Client: The target is a DUF3577 domain-containing protein from Gammaproteobacteria.

Target sequence: MSEKTYFNLYTSGLGYVNRVRTVTPKRGEPFLCCDIAALSGAADDVDYVRFDCKVTGSEARKLIARCEQAVNEKRKVLIHFRLGDLYVDMFTYSKGERKGETGVSLKARLLYIGLIKIDGEVVWQAGNQEAEAEADAA

Starting nanobody: EVQLVESGGGVVQPGRSLRLSCAASGFTIRFFTMHWVRQAPGKGLEWIGNINDEGTTYYNPSLKSLVTISRDDSTNTLYLQMNSLRAEDTAIYYCARQGFTSDKIDYWGKGTLVTVSS

The two are predicted to dock like this:
Amino acid sequence: MSEKTYFNLYTSGLGYVNRVRTVTPKRGEPFLCCDIAALSGAADDVDYVRFDCKVTGSEARKLIARCEQAVNEKRKVLIHFRLGDLYVDMFTYSKGERKGETGVSLKARLLYIGLIKIDGEVVWQAGNQEAEAEADAA
Amino acid sequence: EVQLVESGGGVVQPGRSLRLSCAASGFTIRFFTMHWVRQAPGKGLEWIGNINDEGTTYYNPSLKSLVTISRDDSTNTLYLQMNSLRAEDTAIYYCARQGFTSDKIDYWGKGTLVTVSS
């Protein structure tokens, strides 16, 4: 009986989904990934914080997979997200003009999606699914 | 700096068991898929197995009954337990880290030599 109690640290916010992709290792199960450009700061002076995410929530996987075409078509896919297991990945550039410099990538697990807008229109919302028209999302 | 340092290799008699360790530094191993790979003299790399960030293990089918991969998150250490060793298990054993959102290995250890000899 391992790991019955677990301390969680979450990061939540609004952000744009990019680079939806399935990673298919030779050994092991495929897994879904995406980038999230999270909105930060004042609405008229927005900064972005980028997360490189493994999509691990079961419903989140379904929702992100359904958004892949919209993301590939360069449509604006905005989500209300909850991330877990935030990890700061520090690396050294091995090539290019930044060779030898330290880079930083924020890594996280995408656990939950509460809202999806595509090009400004709500196409899915948690907890209100009965009130939304089924399958009228883009 | 990411480093992977294998240890526990050496000369061992056929039929015996051996546990190899891989000490990781510069990152937290429980967030990554970690692999064991070996290379016998004069041969290519042979994948042994891995353990993913959820603790699920996958093994090379030809080795599945002979090996067990585990990790200790408190010591940031990966383990390979090998049982019923044979001369054909003589190899350099490497641990390796898979990229967080990638199917590629991004760091390799230096390896530890295991020699199975009568």

Consultant: Every structure and binding effect we discuss is computed, not measured.

Client: What does F31L do in the first trial?

Consultant: It ranks better and becomes the parent, the design that receives the next replacement. In the binder's CDR1, Phe31 rests against target Asp85 and Tyr87. The smaller leucine keeps only Asp85, and binder Thr101 loses a hydrogen bond to target Arg21. These losses do not explain the gain.

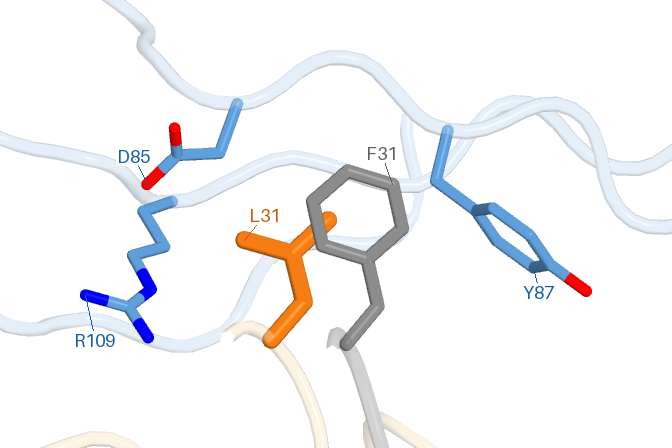
F31L beside target Asp85, Tyr87 and Arg109, with the old side chain gray, the new one orange and target residues blue. The close-ups each come from a single predicted structure, whose polar contacts are dashed; the discussion ignores those that don't recur across predictions.

Client: What about L31P with F100L?

Consultant: Predicted affinity increases greatly, and both are carried forward. Binder Pro31 touches target Arg109 as well as Asp85. In CDR3, Leu100 keeps phenylalanine's contacts with target Lys107 and Ala108 and adds Lys54 and Tyr87. Binder Arg30 also gains hydrogen bonds to target Tyr6 and Asn8. Proline may steady CDR1, but this trial cannot divide the credit.

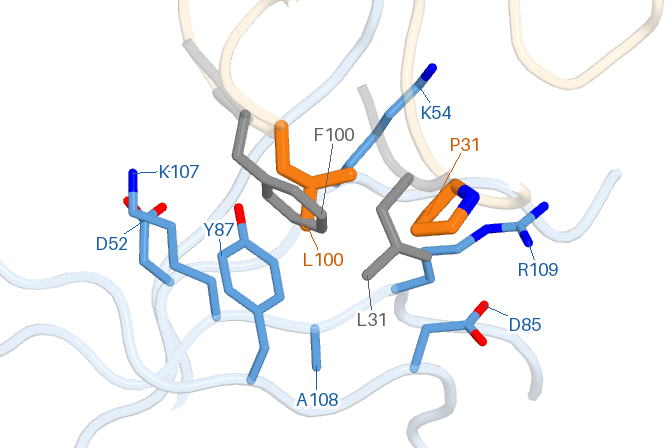
L31P and F100L near target Lys54, Asp85, Tyr87, Lys107 and Arg109.

Client: How does T101R fare?

Consultant: It ranks far worse than the parent. Binder Thr101 fits against target Cys33, Asp52, Cys53 and Lys54, hydrogen bonding to Asp52 and Lys107. With arginine, the binder cannot be placed reliably, perhaps because the long, charged side chain does not fit there.

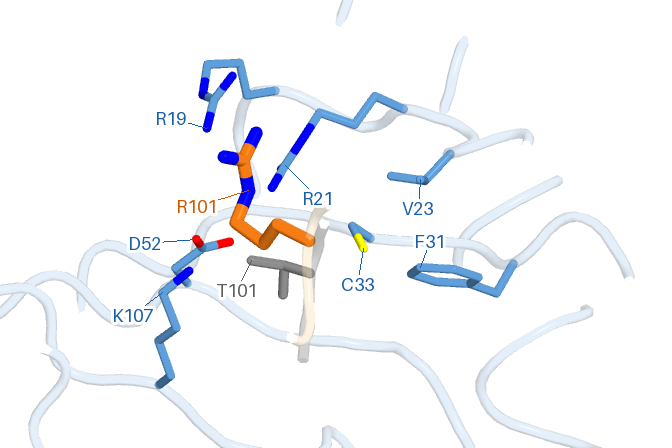
T101R overlaid on the parent's pose, near target Cys33, Asp52 and Lys107.

Client: And N50Y with D53Q, in CDR2?

Consultant: Predicted affinity decreases sharply, and the binding position becomes uncertain. In the parent, Asn50 hydrogen bonds to the backbone of target Arg27, while binder Asp53 forms salt bridges with target Lys54 and Arg109. Tyrosine's bulk, the lost negative charge, or both could be responsible.

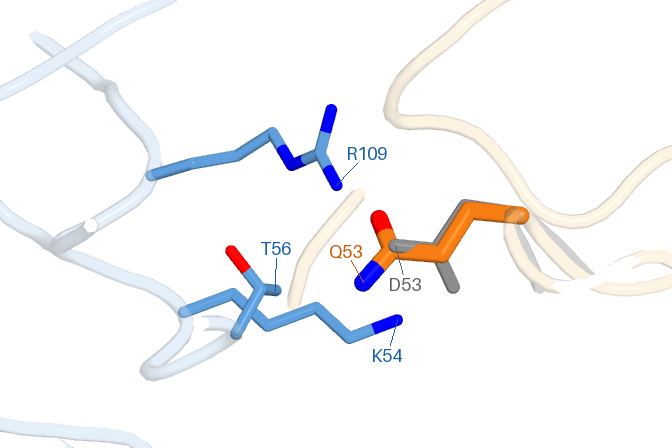
D53Q superimposed on the parent's pose, beside target Lys54, Thr56 and Arg109.

Client: What happens with T28L?

Consultant: It ranks better, so Leu28 joins the parent. Either side chain at this CDR1 position only grazes target Tyr6. Binder Arg30 loses its hydrogen bond to that tyrosine, and binder Thr101 its contact with target Lys54, so the contacts leave the improvement unexplained.

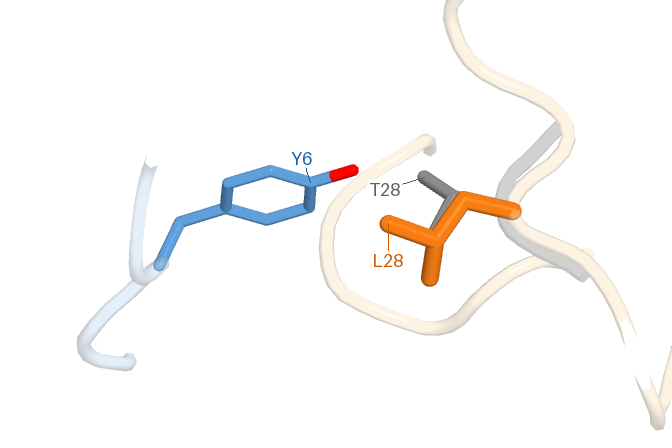
T28L next to target Tyr6.

Client: Does L100F change the ranking?

Consultant: It is about level, and the parent keeps leucine. Phenylalanine meets the same target residues, Lys54, Tyr87, Lys107 and Ala108, plus Arg109. New hydrogen bonds elsewhere bring no net benefit. Either hydrophobic side chain seems to serve, which suggests that proline drove the earlier joint gain.

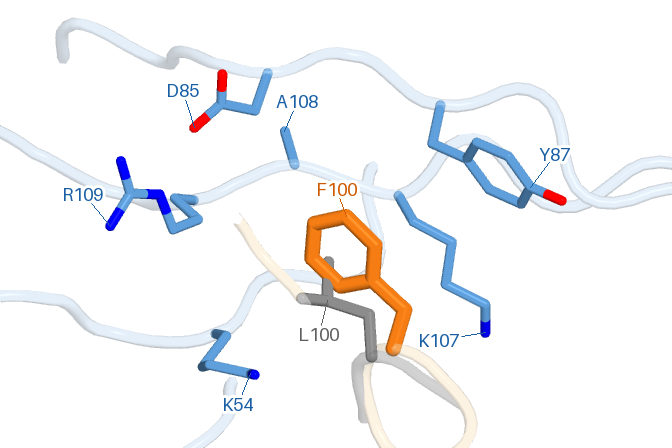
L100F among target Lys54, Tyr87, Lys107, Ala108 and Arg109.

Client: Suppose P31R accompanies L100F.

Consultant: That pair ranks far worse. Binder Arg31 lies against target Asp85 and Tyr87, giving up proline's contact with Arg109, and binder Arg30 loses target Tyr6 and Asn8. Since L100F alone is neutral, the replacement of proline is the likely cause.

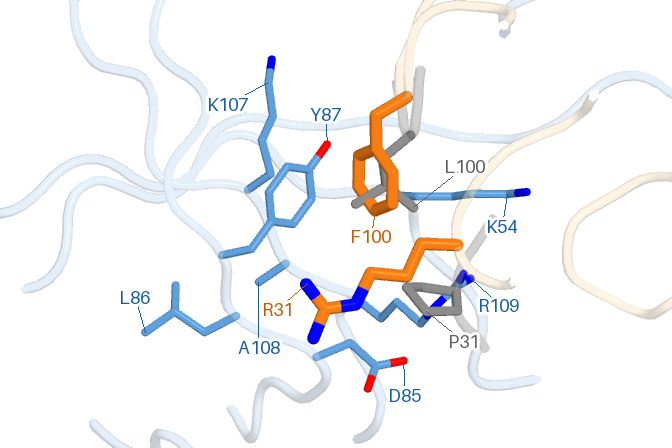
P31R and L100F with target Asp85, Tyr87, Lys107 and Arg109.

Client: What does D103M do?

Consultant: Predicted affinity decreases greatly. The parent's Asp103, in CDR3, leans on target Pro25, whereas the methionine variant has no dependable bound arrangement. That modest contact hardly explains the loss; aspartate's charge or short length may matter to the loop's shape.

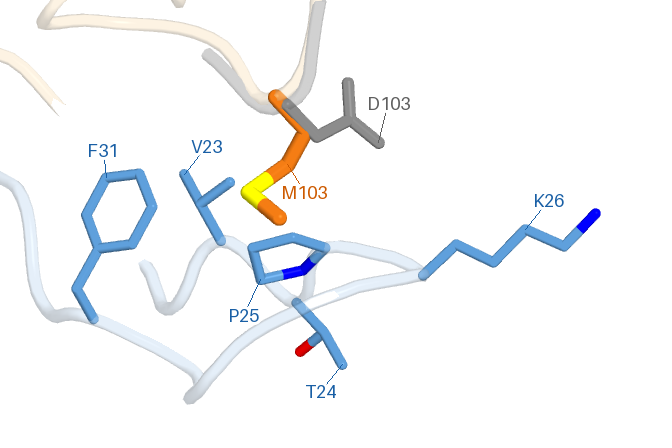
D103M placed on the parent's pose, near target Val23, Pro25 and Lys26.

Client: How about L100D with S102Q?

Consultant: This trial ranks far worse. Neither new residue holds a lasting contact, whereas binder Leu100 was well packed and Ser102 brushed target Val23 and Phe31. Binder Thr101 also loses target Asp52 and Cys53. Despite the nearby target lysines, position 100 may need nonpolar surface more than negative charge, though glutamine could share the blame.

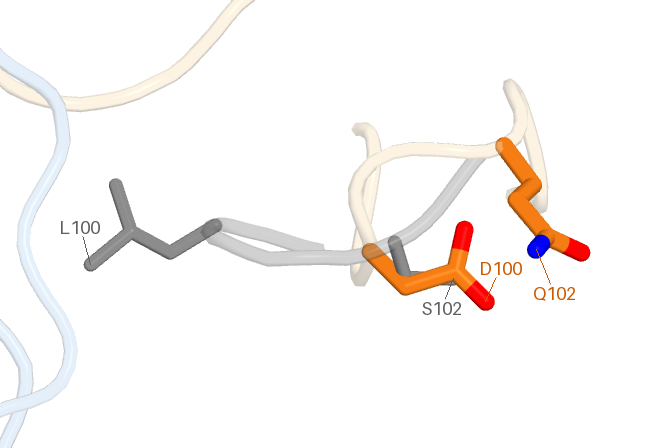
L100D and S102Q, with the parent overlaid on the new pose and no target residue near enough to draw.

Client: And L28S together with T101A?

Consultant: Predicted affinity decreases. Binder Ser28 gains a hydrogen bond to target Tyr6, but Ala101 only skims the site where threonine packed and bonded to target Asp52 and Lys107. Losing that hydroxyl plausibly hurts, although removing the favorable Leu28 may contribute too.

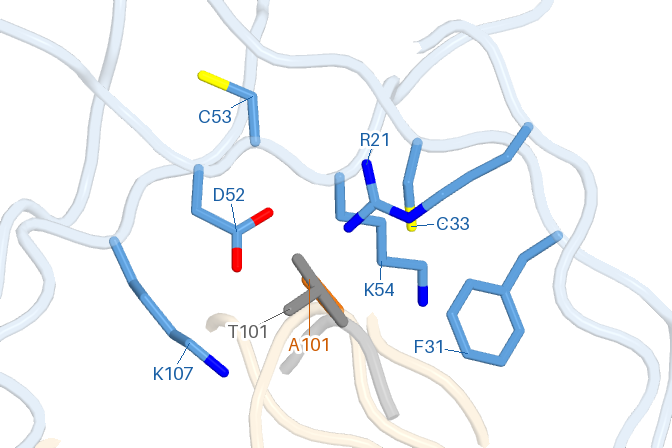
T101A beside target Cys33, Asp52, Cys53 and Lys107.

Client: Where does P31H with Q98A rank?

Consultant: Worse than the parent. Binder His31 keeps proline's target partners, Asp85 and Arg109, and hydrogen bonds to both. However, binder Arg30 loses its salt bridge to target Asp85 and its hydrogen bond to Asn8. Binder Ala98 also gives up glutamine's faint contact with target Pro25 and Phe31. Either replacement could carry the cost.

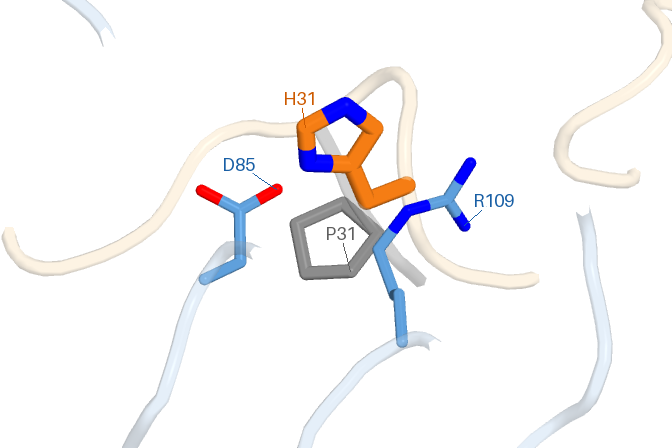
P31H with target Asp85 and Arg109.

Client: What is the effect of R30Y?

Consultant: A large decrease in predicted affinity. Binder Arg30 packs against target Tyr6, hydrogen bonds to Asn8 and pairs with the negative Asp85. Tyrosine engages only Asp85, through packing and a hydrogen bond. Arginine's reach and charge apparently outweigh any repulsion from nearby target Arg109.

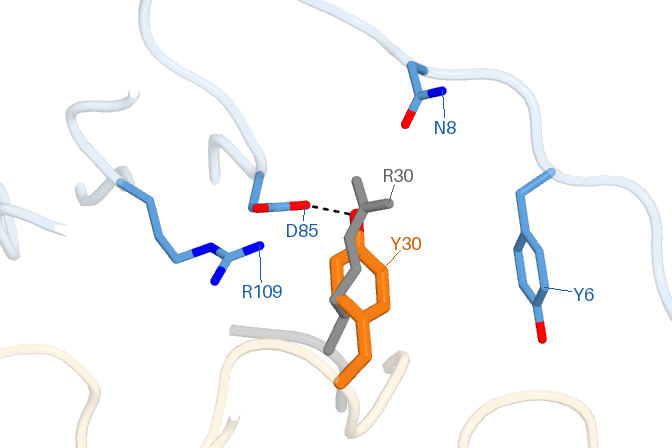
R30Y among target Tyr6, Asn8, Asp85 and Arg109.

Client: What if P31H is paired with L100F?

Consultant: The design ranks far worse. Binder His31 keeps target Asp85 but not Arg109, binder Phe100 lacks leucine's contact with target Tyr87, and binder Arg30 loses target Tyr6 and Asn8. Removing proline is again the likelier problem, though the replacements may interact.

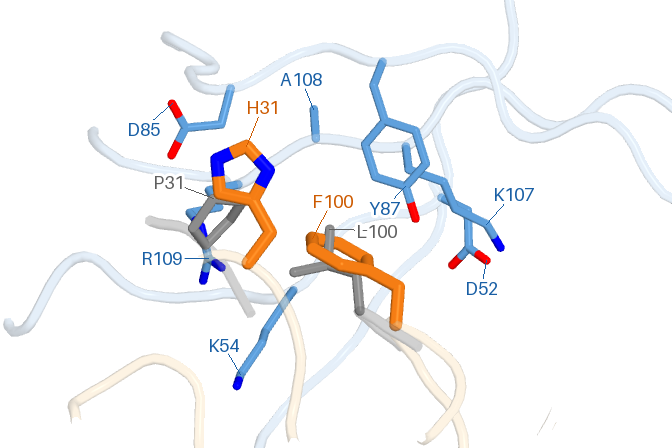
P31H and L100F near target Lys54, Asp85, Tyr87 and Arg109.

Client: And P31N alone?

Consultant: It ranks worse. Binder Asn31 adds hydrogen bonds to target Asp85 and Arg109, which proline simply touches, yet binder Arg30 loses its salt bridge and its bond to target Asn8. I infer that proline helps position its neighbor, and that this is worth more than direct hydrogen bonding at position 31.

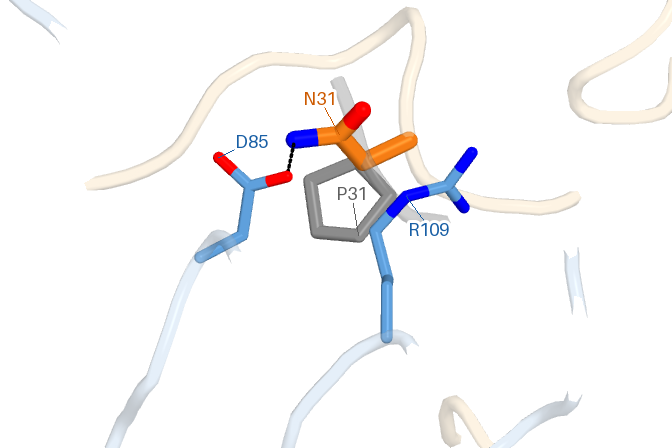
P31N beside target Asp85 and Arg109.

Client: How does S102F do?

Consultant: Predicted affinity decreases steeply. Binder Ser102 makes only glancing contact with target Val23 and Phe31, and with phenylalanine no convincing complex emerges. Light contact need not mean spare room: the ring may crowd the target or distort CDR3.

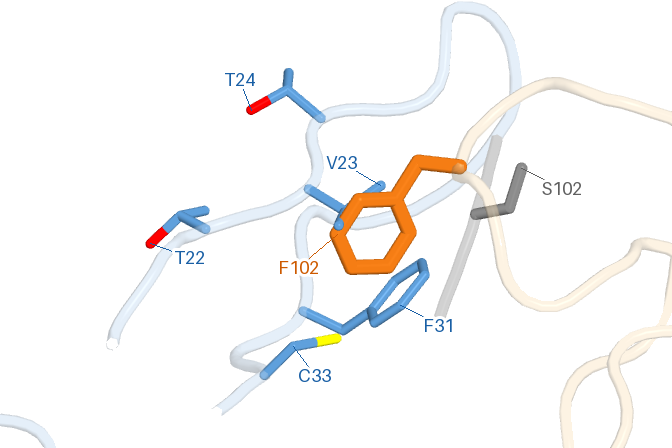
S102F overlaid on the parent's pose, near target Val23, Phe31 and Cys33.

Client: What about T101Q with S102V?

Consultant: The pair ranks worse. Binder Gln101 touches more of the target but trades threonine's hydrogen bonds for ones to the backbone of target Asp52 and Ala108. Binder Val102, like serine, makes little contact, while binder Leu100 loses target Lys54 and Ala108. Either larger side chain may shift the loop.

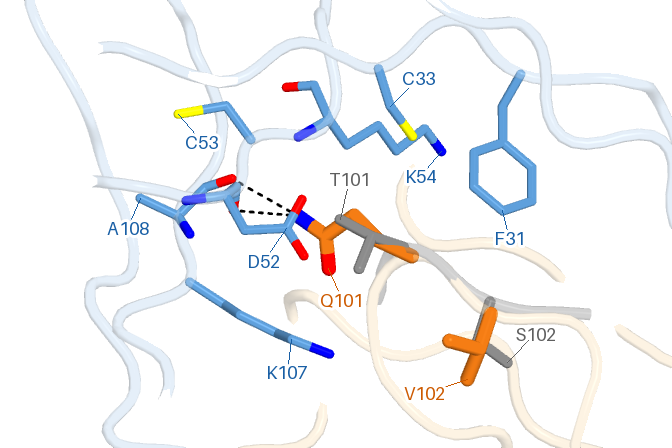
T101Q and S102V with target Phe31, Asp52, Lys54, Lys107 and Ala108.

Client: Which design is best overall?

Consultant: The one carrying T28L, F31P and F100L. It ranks far better than the start, and its interface is predicted with confidence.

Final sequence: EVQLVESGGGVVQPGRSLRLSCAASGFLIRPFTMHWVRQAPGKGLEWIGNINDEGTTYYNPSLKSLVTISRDDSTNTLYLQMNSLRAEDTAIYYCARQGLTSDKIDYWGKGTLVTVSS

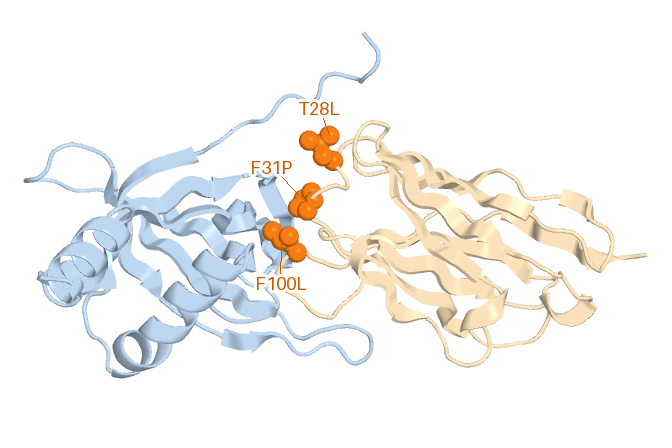
The whole final complex, with the target pale blue, the binder pale orange and side chains that differ from the start as orange spheres.

Client: So what does this target want from a binder?

Consultant: In CDR1, the predictions favor Arg30 reaching target Tyr6, Asn8 and Asp85, with a rigid Pro31 beside it. Leucine is preferred to threonine at 28, for unclear reasons. In CDR2, they support keeping Asn50 at the backbone of target Arg27 and an acidic Asp53 facing target Lys54 and Arg109, although those binder positions were only changed together.

In CDR3, they favor hydrophobic leucine or phenylalanine at 100, against target Tyr87, Ala108 and the neighboring lysines. Position 101 suits threonine, compact and able to hydrogen bond to target Asp52 and Lys107, followed in the binder by a small Ser102 and by Asp103.

The predictions argue against larger side chains at binder positions 101 to 103, probably against negative charge at 100, and against new hydrogen bonds that cost Arg30 its partners.